# Side-chain replacements in a nanobody against a Chryseolinea protein

The target was a lipocalin-like domain-containing protein from Chryseolinea.

Target sequence: MKHLNRVFTLLILVSAALSFNGCKKDENKQSEEETQLNKLKSDQWTLTSAADPSDRTAEYPGMKLTISGNFTEGGTYHYTSTATSWPSVSPWKKEDDWKFQPAAISSGIVRQSDLQAMDYTLSNSDKTLTIHFTYSGPGFNNGRTESVEGDWTFVFTRP

Starting nanobody, numbered sequentially along the chain: QVQLVESGGGLVQAGGSLRLSCAASGFTISRSIMYWYRQAPGKEREWVAAIDPDGDRSRYADSVKGRFTISRDNAKNTVYLQMNSLKPEDTAVYYCNVQPWRPGGRSTSYWGQGTQVTVSA

Modelled complex:
Amino acid sequence: MKHLNRVFTLLILVSAALSFNGCKKDENKQSEEETQLNKLKSDQWTLTSAADPSDRTAEYPGMKLTISGNFTEGGTYHYTSTATSWPSVSPWKKEDDWKFQPAAISSGIVRQSDLQAMDYTLSNSDKTLTIHFTYSGPGFNNGRTESVEGDWTFVFTRP
Amino acid sequence: QVQLVESGGGLVQAGGSLRLSCAASGFTISRSIMYWYRQAPGKEREWVAAIDPDGDRSRYADSVKGRFTISRDNAKNTVYLQMNSLKPEDTAVYYCNVQPWRPGGRSTSYWGQGTQVTVSA
Repeated sequence: MKHLNRVFTLLILVSAALSFNGCKKDENKQSEEETQLNKLKSDQWTLTSAADPSDRTAEYPGMKLTISGNFTEGGTYHYTSTATSWPSVSPWKKEDDWKFQPAAISSGIVRQSDLQAMDYTLSNSDKTLTIHFTYSGPGFNNGRTESVEGDWTFVFTRP
Repeated sequence: QVQLVESGGGLVQAGGSLRLSCAASGFTISRSIMYWYRQAPGKEREWVAAIDPDGDRSRYADSVKGRFTISRDNAKNTVYLQMNSLKPEDTAVYYCNVQPWRPGGRSTSYWGQGTQVTVSA
């Protein structure tokens, strides 16, 4: 896991650096941000696992994620989530606005209601979306009967 | 090596004001979202405020909106929390927090040791 993440992140760093240099040309190419947004919007995502790092997948039965919003450089986008049921407290907010991290377009996003920084990766020919974040807040939804602090990973797939 | 040191806490009467500081070392805060949390005795730690790297956007917990202001001075590597109209329920240890995104790894959460704020009725 960590070795694979380091290799993948180094590729993202090189890609991000090349994208910054490529943006100097400003020709007919899509910006890195538009390219990544289009990948994230390409289909509805289905949760395949959630962990803190203990397996929490059963707490999010049938969870689906939909990303929306029209591209604007530096723009604010939206996501919605559905599930058969939700845990009483969760580090995942059911819907929110979000933005790319400006210095890390291909690997970072920020949820806007609390500015929670998140890592994201696209793998398996952009058919697997993995979202990682360290959560230290009280969680979302009702009840505050348990802590949801942790090093969370949500993995989604699309057709 | 990453270190966050909070200061500026103290005892204040309800309705009063305090300004907290968080001095960072071992990294430059200019690319990081910075956060304030608090923990009252016997309660779980709760999020208070967040500020983006360039200071353009700030977010607050509902319990402090309109009373607290987070700010940053990147040249001094320092984050601030201005607390106005303080209430006894604001009594807590206040913590500064950073979660720098890093290529090649997961975001790692760093915490200061905290500064005590006590608001007397």

All the structures and binding effects we will look at were predicted by computer, not measured at the bench.

## W101F

The first replacement was in the nanobody's CDR3, where Trp101 lay against the target's Gln101, Ala104 and Ser107. With phenylalanine there, predicted binding was stronger, and this variant became the baseline. The smaller ring only grazed target Gln101 and Asp119, so the contacts did not explain the gain.

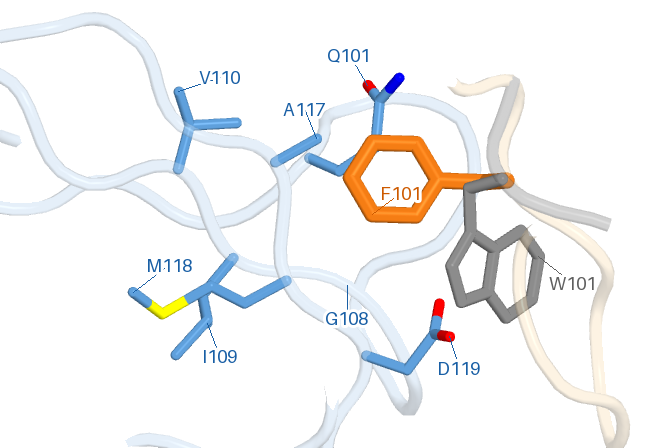
W101F near target Gln101 and Asp119, with the old side chain gray, the new one orange and target residues blue. Dashes in these pictures mark polar contacts in a single prediction; the discussion ignores those that don't recur across predictions.

## F101Y

Next, a hydroxyl went onto that same lightly touching ring. The variant ranked worse. Tyrosine rested on target Ala104 instead, perhaps because the original spot could not accommodate a polar tip.

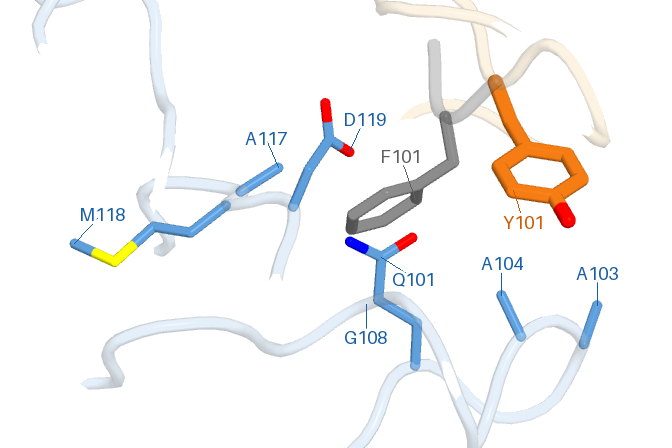
F101Y with target Gln101, Ala104 and Asp119.

## R106K

Arg106, also in CDR3, hydrogen-bonded and packed with target His132 and formed a salt bridge to Asp151. Lysine lowered the predicted affinity. It merely brushed target Asp119, against which the nanobody's Phe101 now packed. Charge alone apparently did not replace arginine's broad, flat end group in this setting.

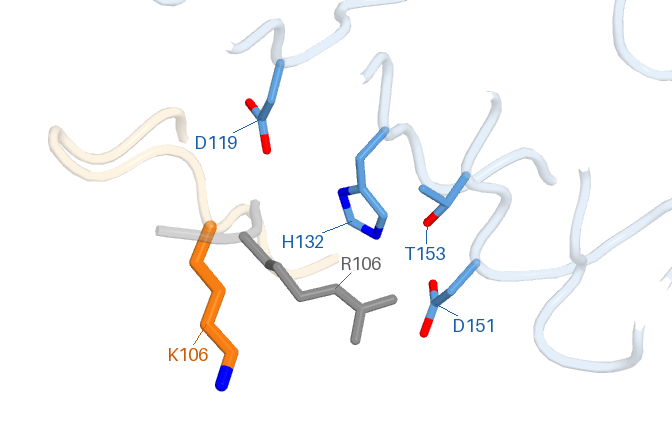
R106K with target Asp119, His132 and Asp151.

## S107E

Its neighbor Ser107 hydrogen-bonded to target Asp119 through both backbone and side chain. Glutamate was predicted to weaken binding. It made no lasting contact, plausibly because one carboxylate repelled the other.

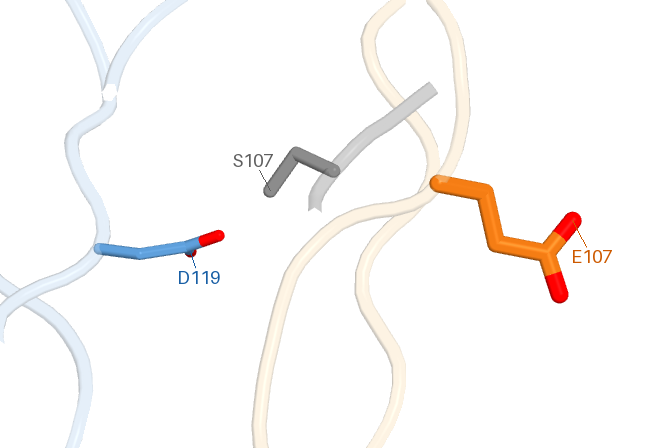
S107E beside target Asp119.

## I33N

Over in CDR1, Ile33 sat on the target's Val110, Leu115 and Ala117. When it became asparagine, the modelled interface deteriorated sharply. The amide found a hydrogen bond to the Leu115 backbone, but that seemed poor compensation for losing the packing on a greasy patch.

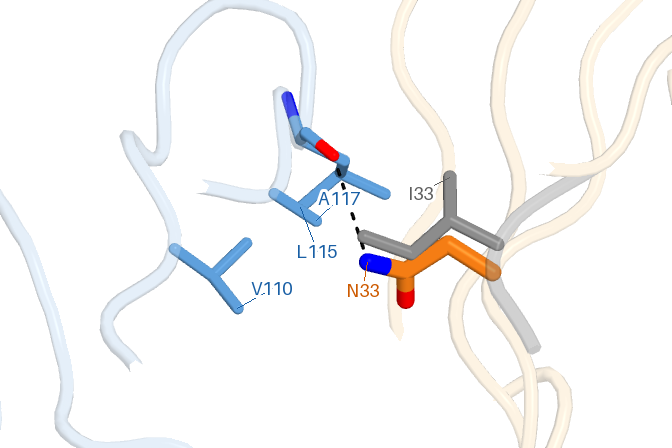
I33N with target Val110, Leu115 and Ala117.

## Y35G

Nearby, Tyr35 leaned on target Leu115 and hydrogen-bonded to the backbone of Leu115 and Ala117. Glycine ranked far worse. The nanobody could no longer be placed reliably, which suggested that the tyrosine had anchored it to this strand.

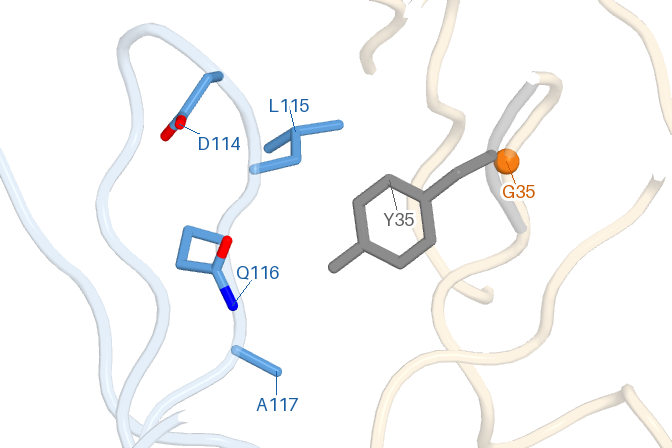
Y35G with target Leu115, Gln116 and Ala117.

## P53W

In CDR2, Pro53 had no consistent contact with the target. Tryptophan raised the predicted affinity and was carried forward. Its ring lay against target Gln101, Pro102 and Val110, while the backbone of the nanobody's Arg31 gained a hydrogen bond to Gln101. The large ring probably covered surface that proline could not reach.

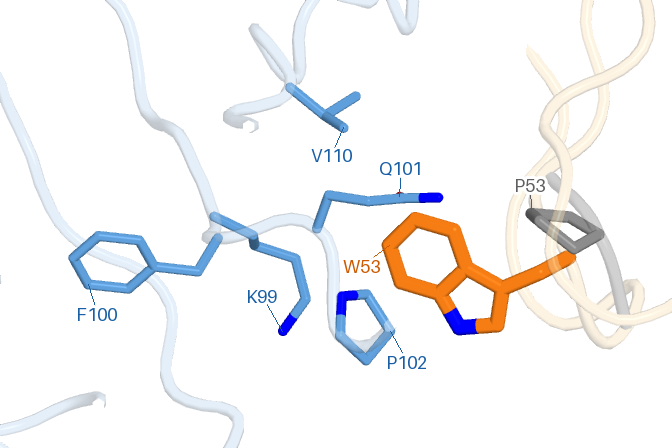
P53W with target Gln101, Pro102 and Val110.

## R106K with Trp53 in place

On this baseline, Arg106 still packed on target His132 and paired with Asp151, though without the hydrogen bond to His132. This time lysine left predicted binding about the same, and arginine stayed. Lysine only skimmed target Asp119 and His132, so arginine's advantage seemed to depend on context.

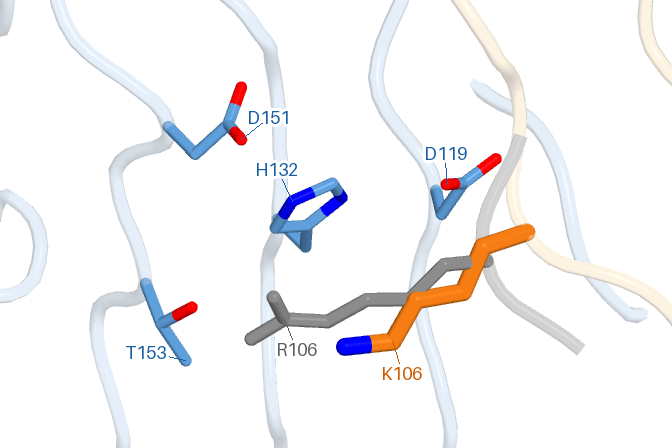
R106K with target Asp119, His132 and Asp151.

## I51P, W53F, S58R and G105Y

Four replacements then came together. In CDR2, Ile51 and Ser58 grazed target Leu115, and Trp53 covered Gln101, Pro102 and Val110; in CDR3, Gly105 brushed target Asp119. Predicted binding was much weaker, and no dependable pose emerged. Proline may have distorted the strand entering CDR2, but we cannot single out any one replacement.

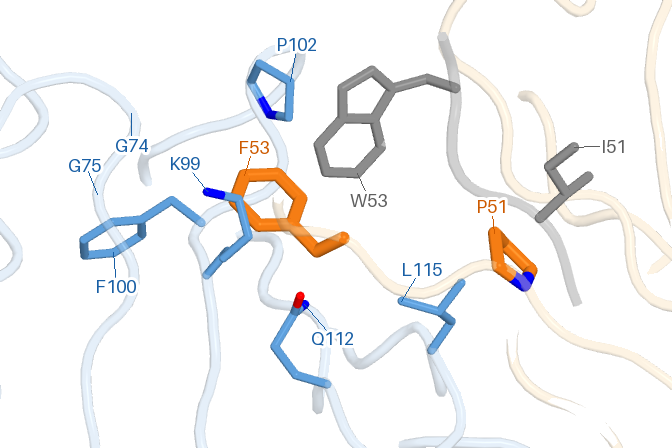
W53F and I51P, laid onto the earlier design's pose, with target Lys99, Pro102 and Leu115.

## Y35S

Serine was then tried at Tyr35, the residue holding the backbone of target Leu115 and Ala117. The variant ranked worse. Serine kept a hydroxyl but made no stable contact, presumably because it lacked the ring that carried that group to the target.

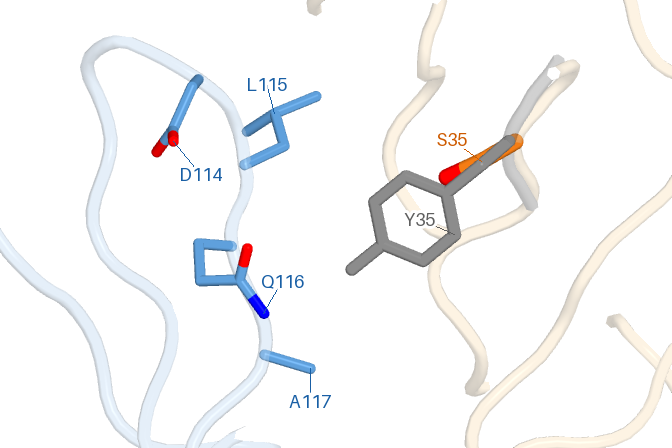
Y35S with target Leu115, Gln116 and Ala117.

## D52L, D56I, R102Y and G105R

In CDR2, Asp52 only just reached target Leu115, and Asp56 made no regular contact. In CDR3, Arg102 made none either, and Gly105 brushed target Asp119. With all four replaced, the modelled interface improved, and the set entered the baseline.

Leu52 packed on target Leu115, Ile56 stayed clear, Tyr102 grazed target Ala104 and Ser107, and Arg105 grazed that same serine. The nanobody's Arg31 traded its bond to target Gln101 for one to the Pro102 backbone, while its Tyr35 and Glu44 lost packing on Leu115 and Ser147, respectively. Putting leucine beside a leucine may have helped, but its share was not isolated.

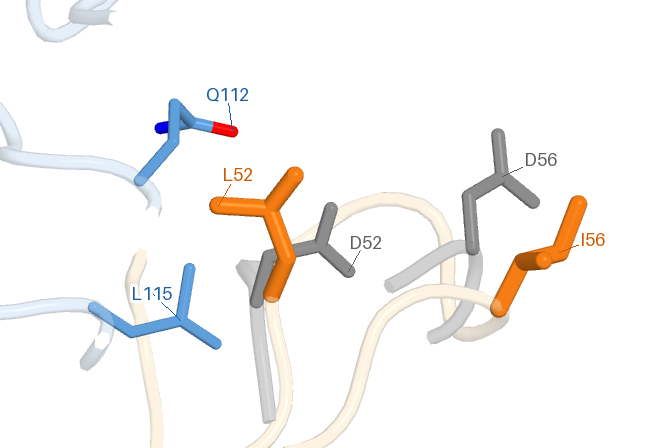
D52L and D56I with target Gln112 and Leu115.

## R31N

Arg31 in CDR1 now bonded to the backbone of target Pro102 and rested on Ala103. Asparagine made little difference to predicted affinity, and the baseline stood. It touched target Gln101, Pro102 and Ala103 only faintly, suggesting that arginine's contacts there counted for little.

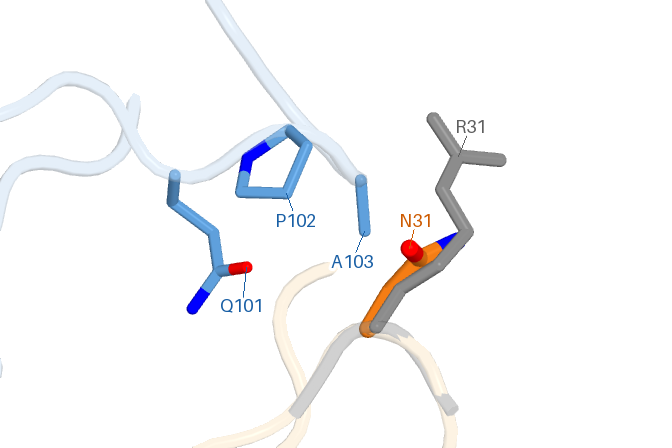
R31N with target Gln101, Pro102 and Ala103.

## S107T

Threonine added just a methyl group to the nanobody's Ser107, the partner of target Asp119. Predicted affinity was much lower. Yet the hydrogen bonds to Asp119 survived. The nanobody's Phe101 lost its packing on that aspartate, Ile33 gained packing on target Ala117, and Arg31 switched its bond back to target Gln101. The branched side chain may have nudged CDR3 out of position, though these shifts did not clearly account for so large a loss.

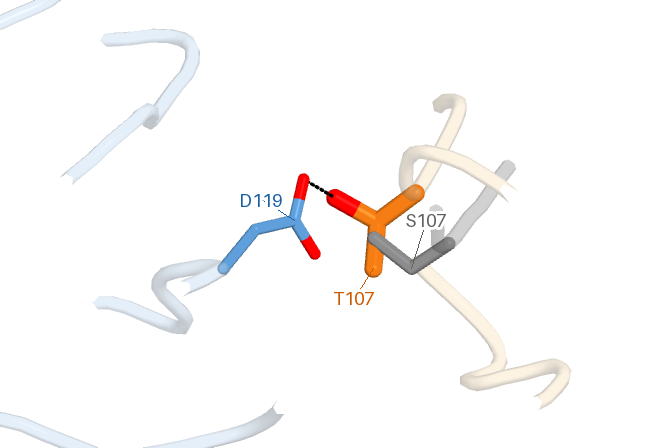
S107T beside target Asp119.

## F101W

By now the nanobody's Phe101 nestled against target Gln101, Gly108, Ala117, Met118 and Asp119. Restoring tryptophan was predicted to weaken binding greatly. No trustworthy pose remained. Together with the tyrosine variant, this suggested a niche with little room beyond a plain phenyl ring.

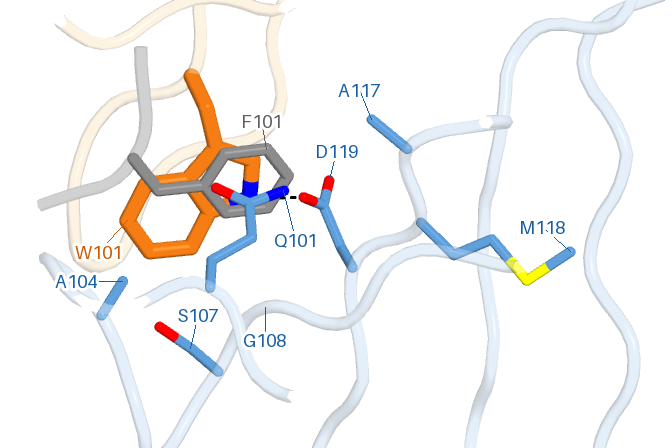
F101W with target Gln101, Gly108, Ala117, Met118 and Asp119.

## Y102E

Next door, Tyr102 lightly touched target Ala104 and Ser107. With glutamate, the variant ranked far worse. The same faint contacts persisted, while the nanobody's Phe101 gained packing on Ala104 and its Arg31 backbone bonded to target Gln101. That did not explain the drop; a negative charge may have been unwelcome on a loop that faced target Asp119.

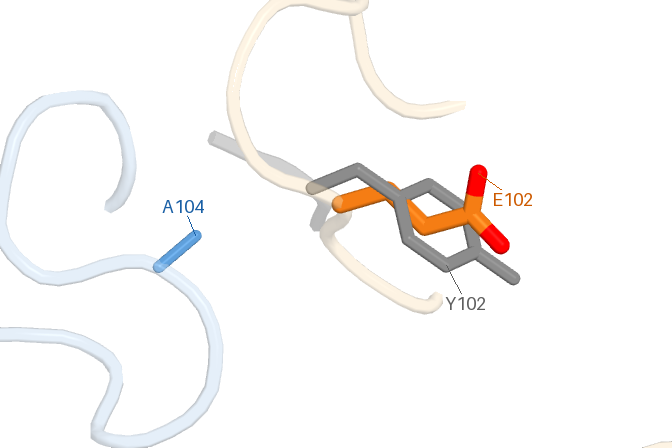
Y102E beside target Ala104.

## P100V

Pro100 in CDR3 had no persistent contact with the target. Valine was predicted to strengthen binding, and it joined the baseline. It made no such contact either, but the nanobody's Gln99 now packed on target Ala117, while Ile33 came off Leu115. The benefit was probably indirect, with the loop settling differently once free of proline's ring.

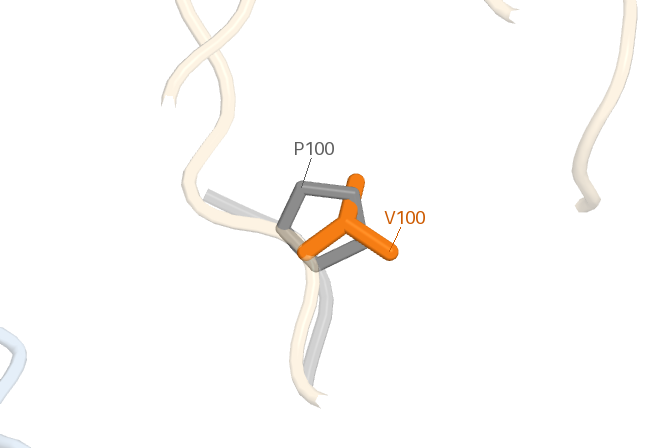
P100V, with no target residue close enough to be drawn.

## R31Y, A50T, R59K and G104L

Here Arg31 packed on target Pro102 and Ala103 and bonded to the Pro102 backbone, while Ala50 sat on Leu115. Arg59 bonded to the backbone of target Gln112 and Ser113 and lay along Ser113 to Leu115, and Gly104 grazed target Ser107. Replacing all four lowered the predicted affinity, so the baseline was kept.

Tyr31 and Thr50 preserved the packing, but the Pro102 bond disappeared. Lys59 lost the Gln112 bond, and Leu104 lost touch. Packing on target Lys99 passed from the nanobody's Leu52 to Trp53, and Tyr35 lost its bonds to the target backbone. The missing hydrogen bonds were a plausible cause, though no single replacement could be blamed.

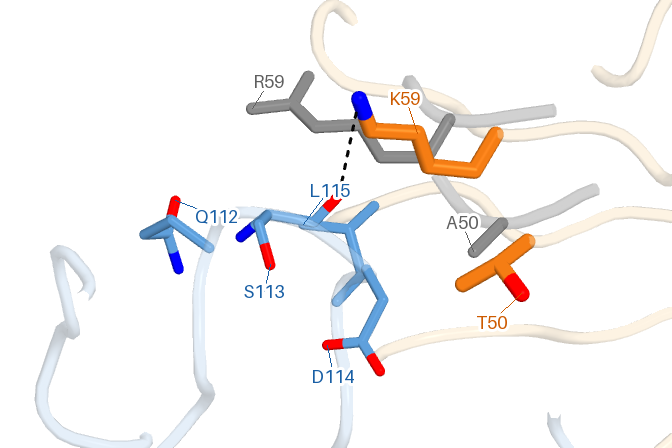
R59K and A50T with target Gln112, Ser113, Asp114 and Leu115.

## The resulting design

The best design carried D52L, P53W, D56I, P100V, W101F, R102Y and G105R. It ranked far better than the start, and its interface was predicted with confidence.

Final sequence: QVQLVESGGGLVQAGGSLRLSCAASGFTISRSIMYWYRQAPGKEREWVAAILWDGIRSRYADSVKGRFTISRDNAKNTVYLQMNSLKPEDTAVYYCNVQVFYPGRRSTSYWGQGTQVTVSA

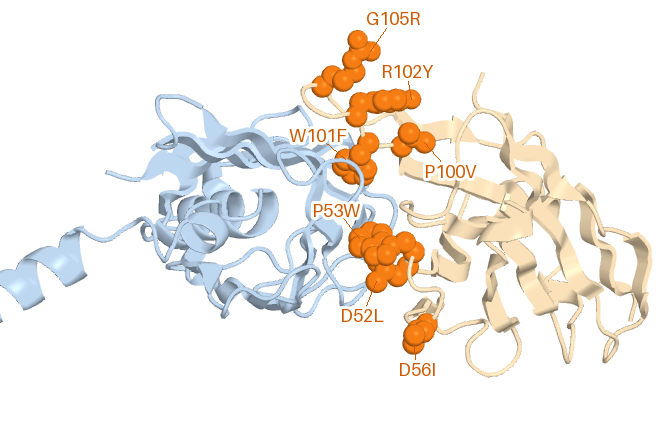
The final complex, with the target pale blue, the nanobody pale orange and side chains that differ from the start as orange spheres.

## What the predictions favored

So what did this target want? The predictions favored nonpolar cover over its Val110 and Leu115, supplied by the nanobody's Ile33, Trp53 and Leu52, although Leu52 was introduced only as part of a group. They favored tyrosine at nanobody position 35, long enough to bond to the target backbone at Leu115 and Ala117. Arg59 also held the target backbone, but was never tested alone.

In CDR3, they favored valine over proline at 100, phenylalanine at 101, tyrosine over glutamate at 102, and a small, unbranched serine at 107 facing target Asp119. Arginine at 106 matched or beat lysine, while position 31 tolerated asparagine.

The replacements to avoid, by these predictions, were a polar residue at 33, a short one at 35, a larger ring at 101, glutamate at 102 or 107, and even an extra methyl group at 107.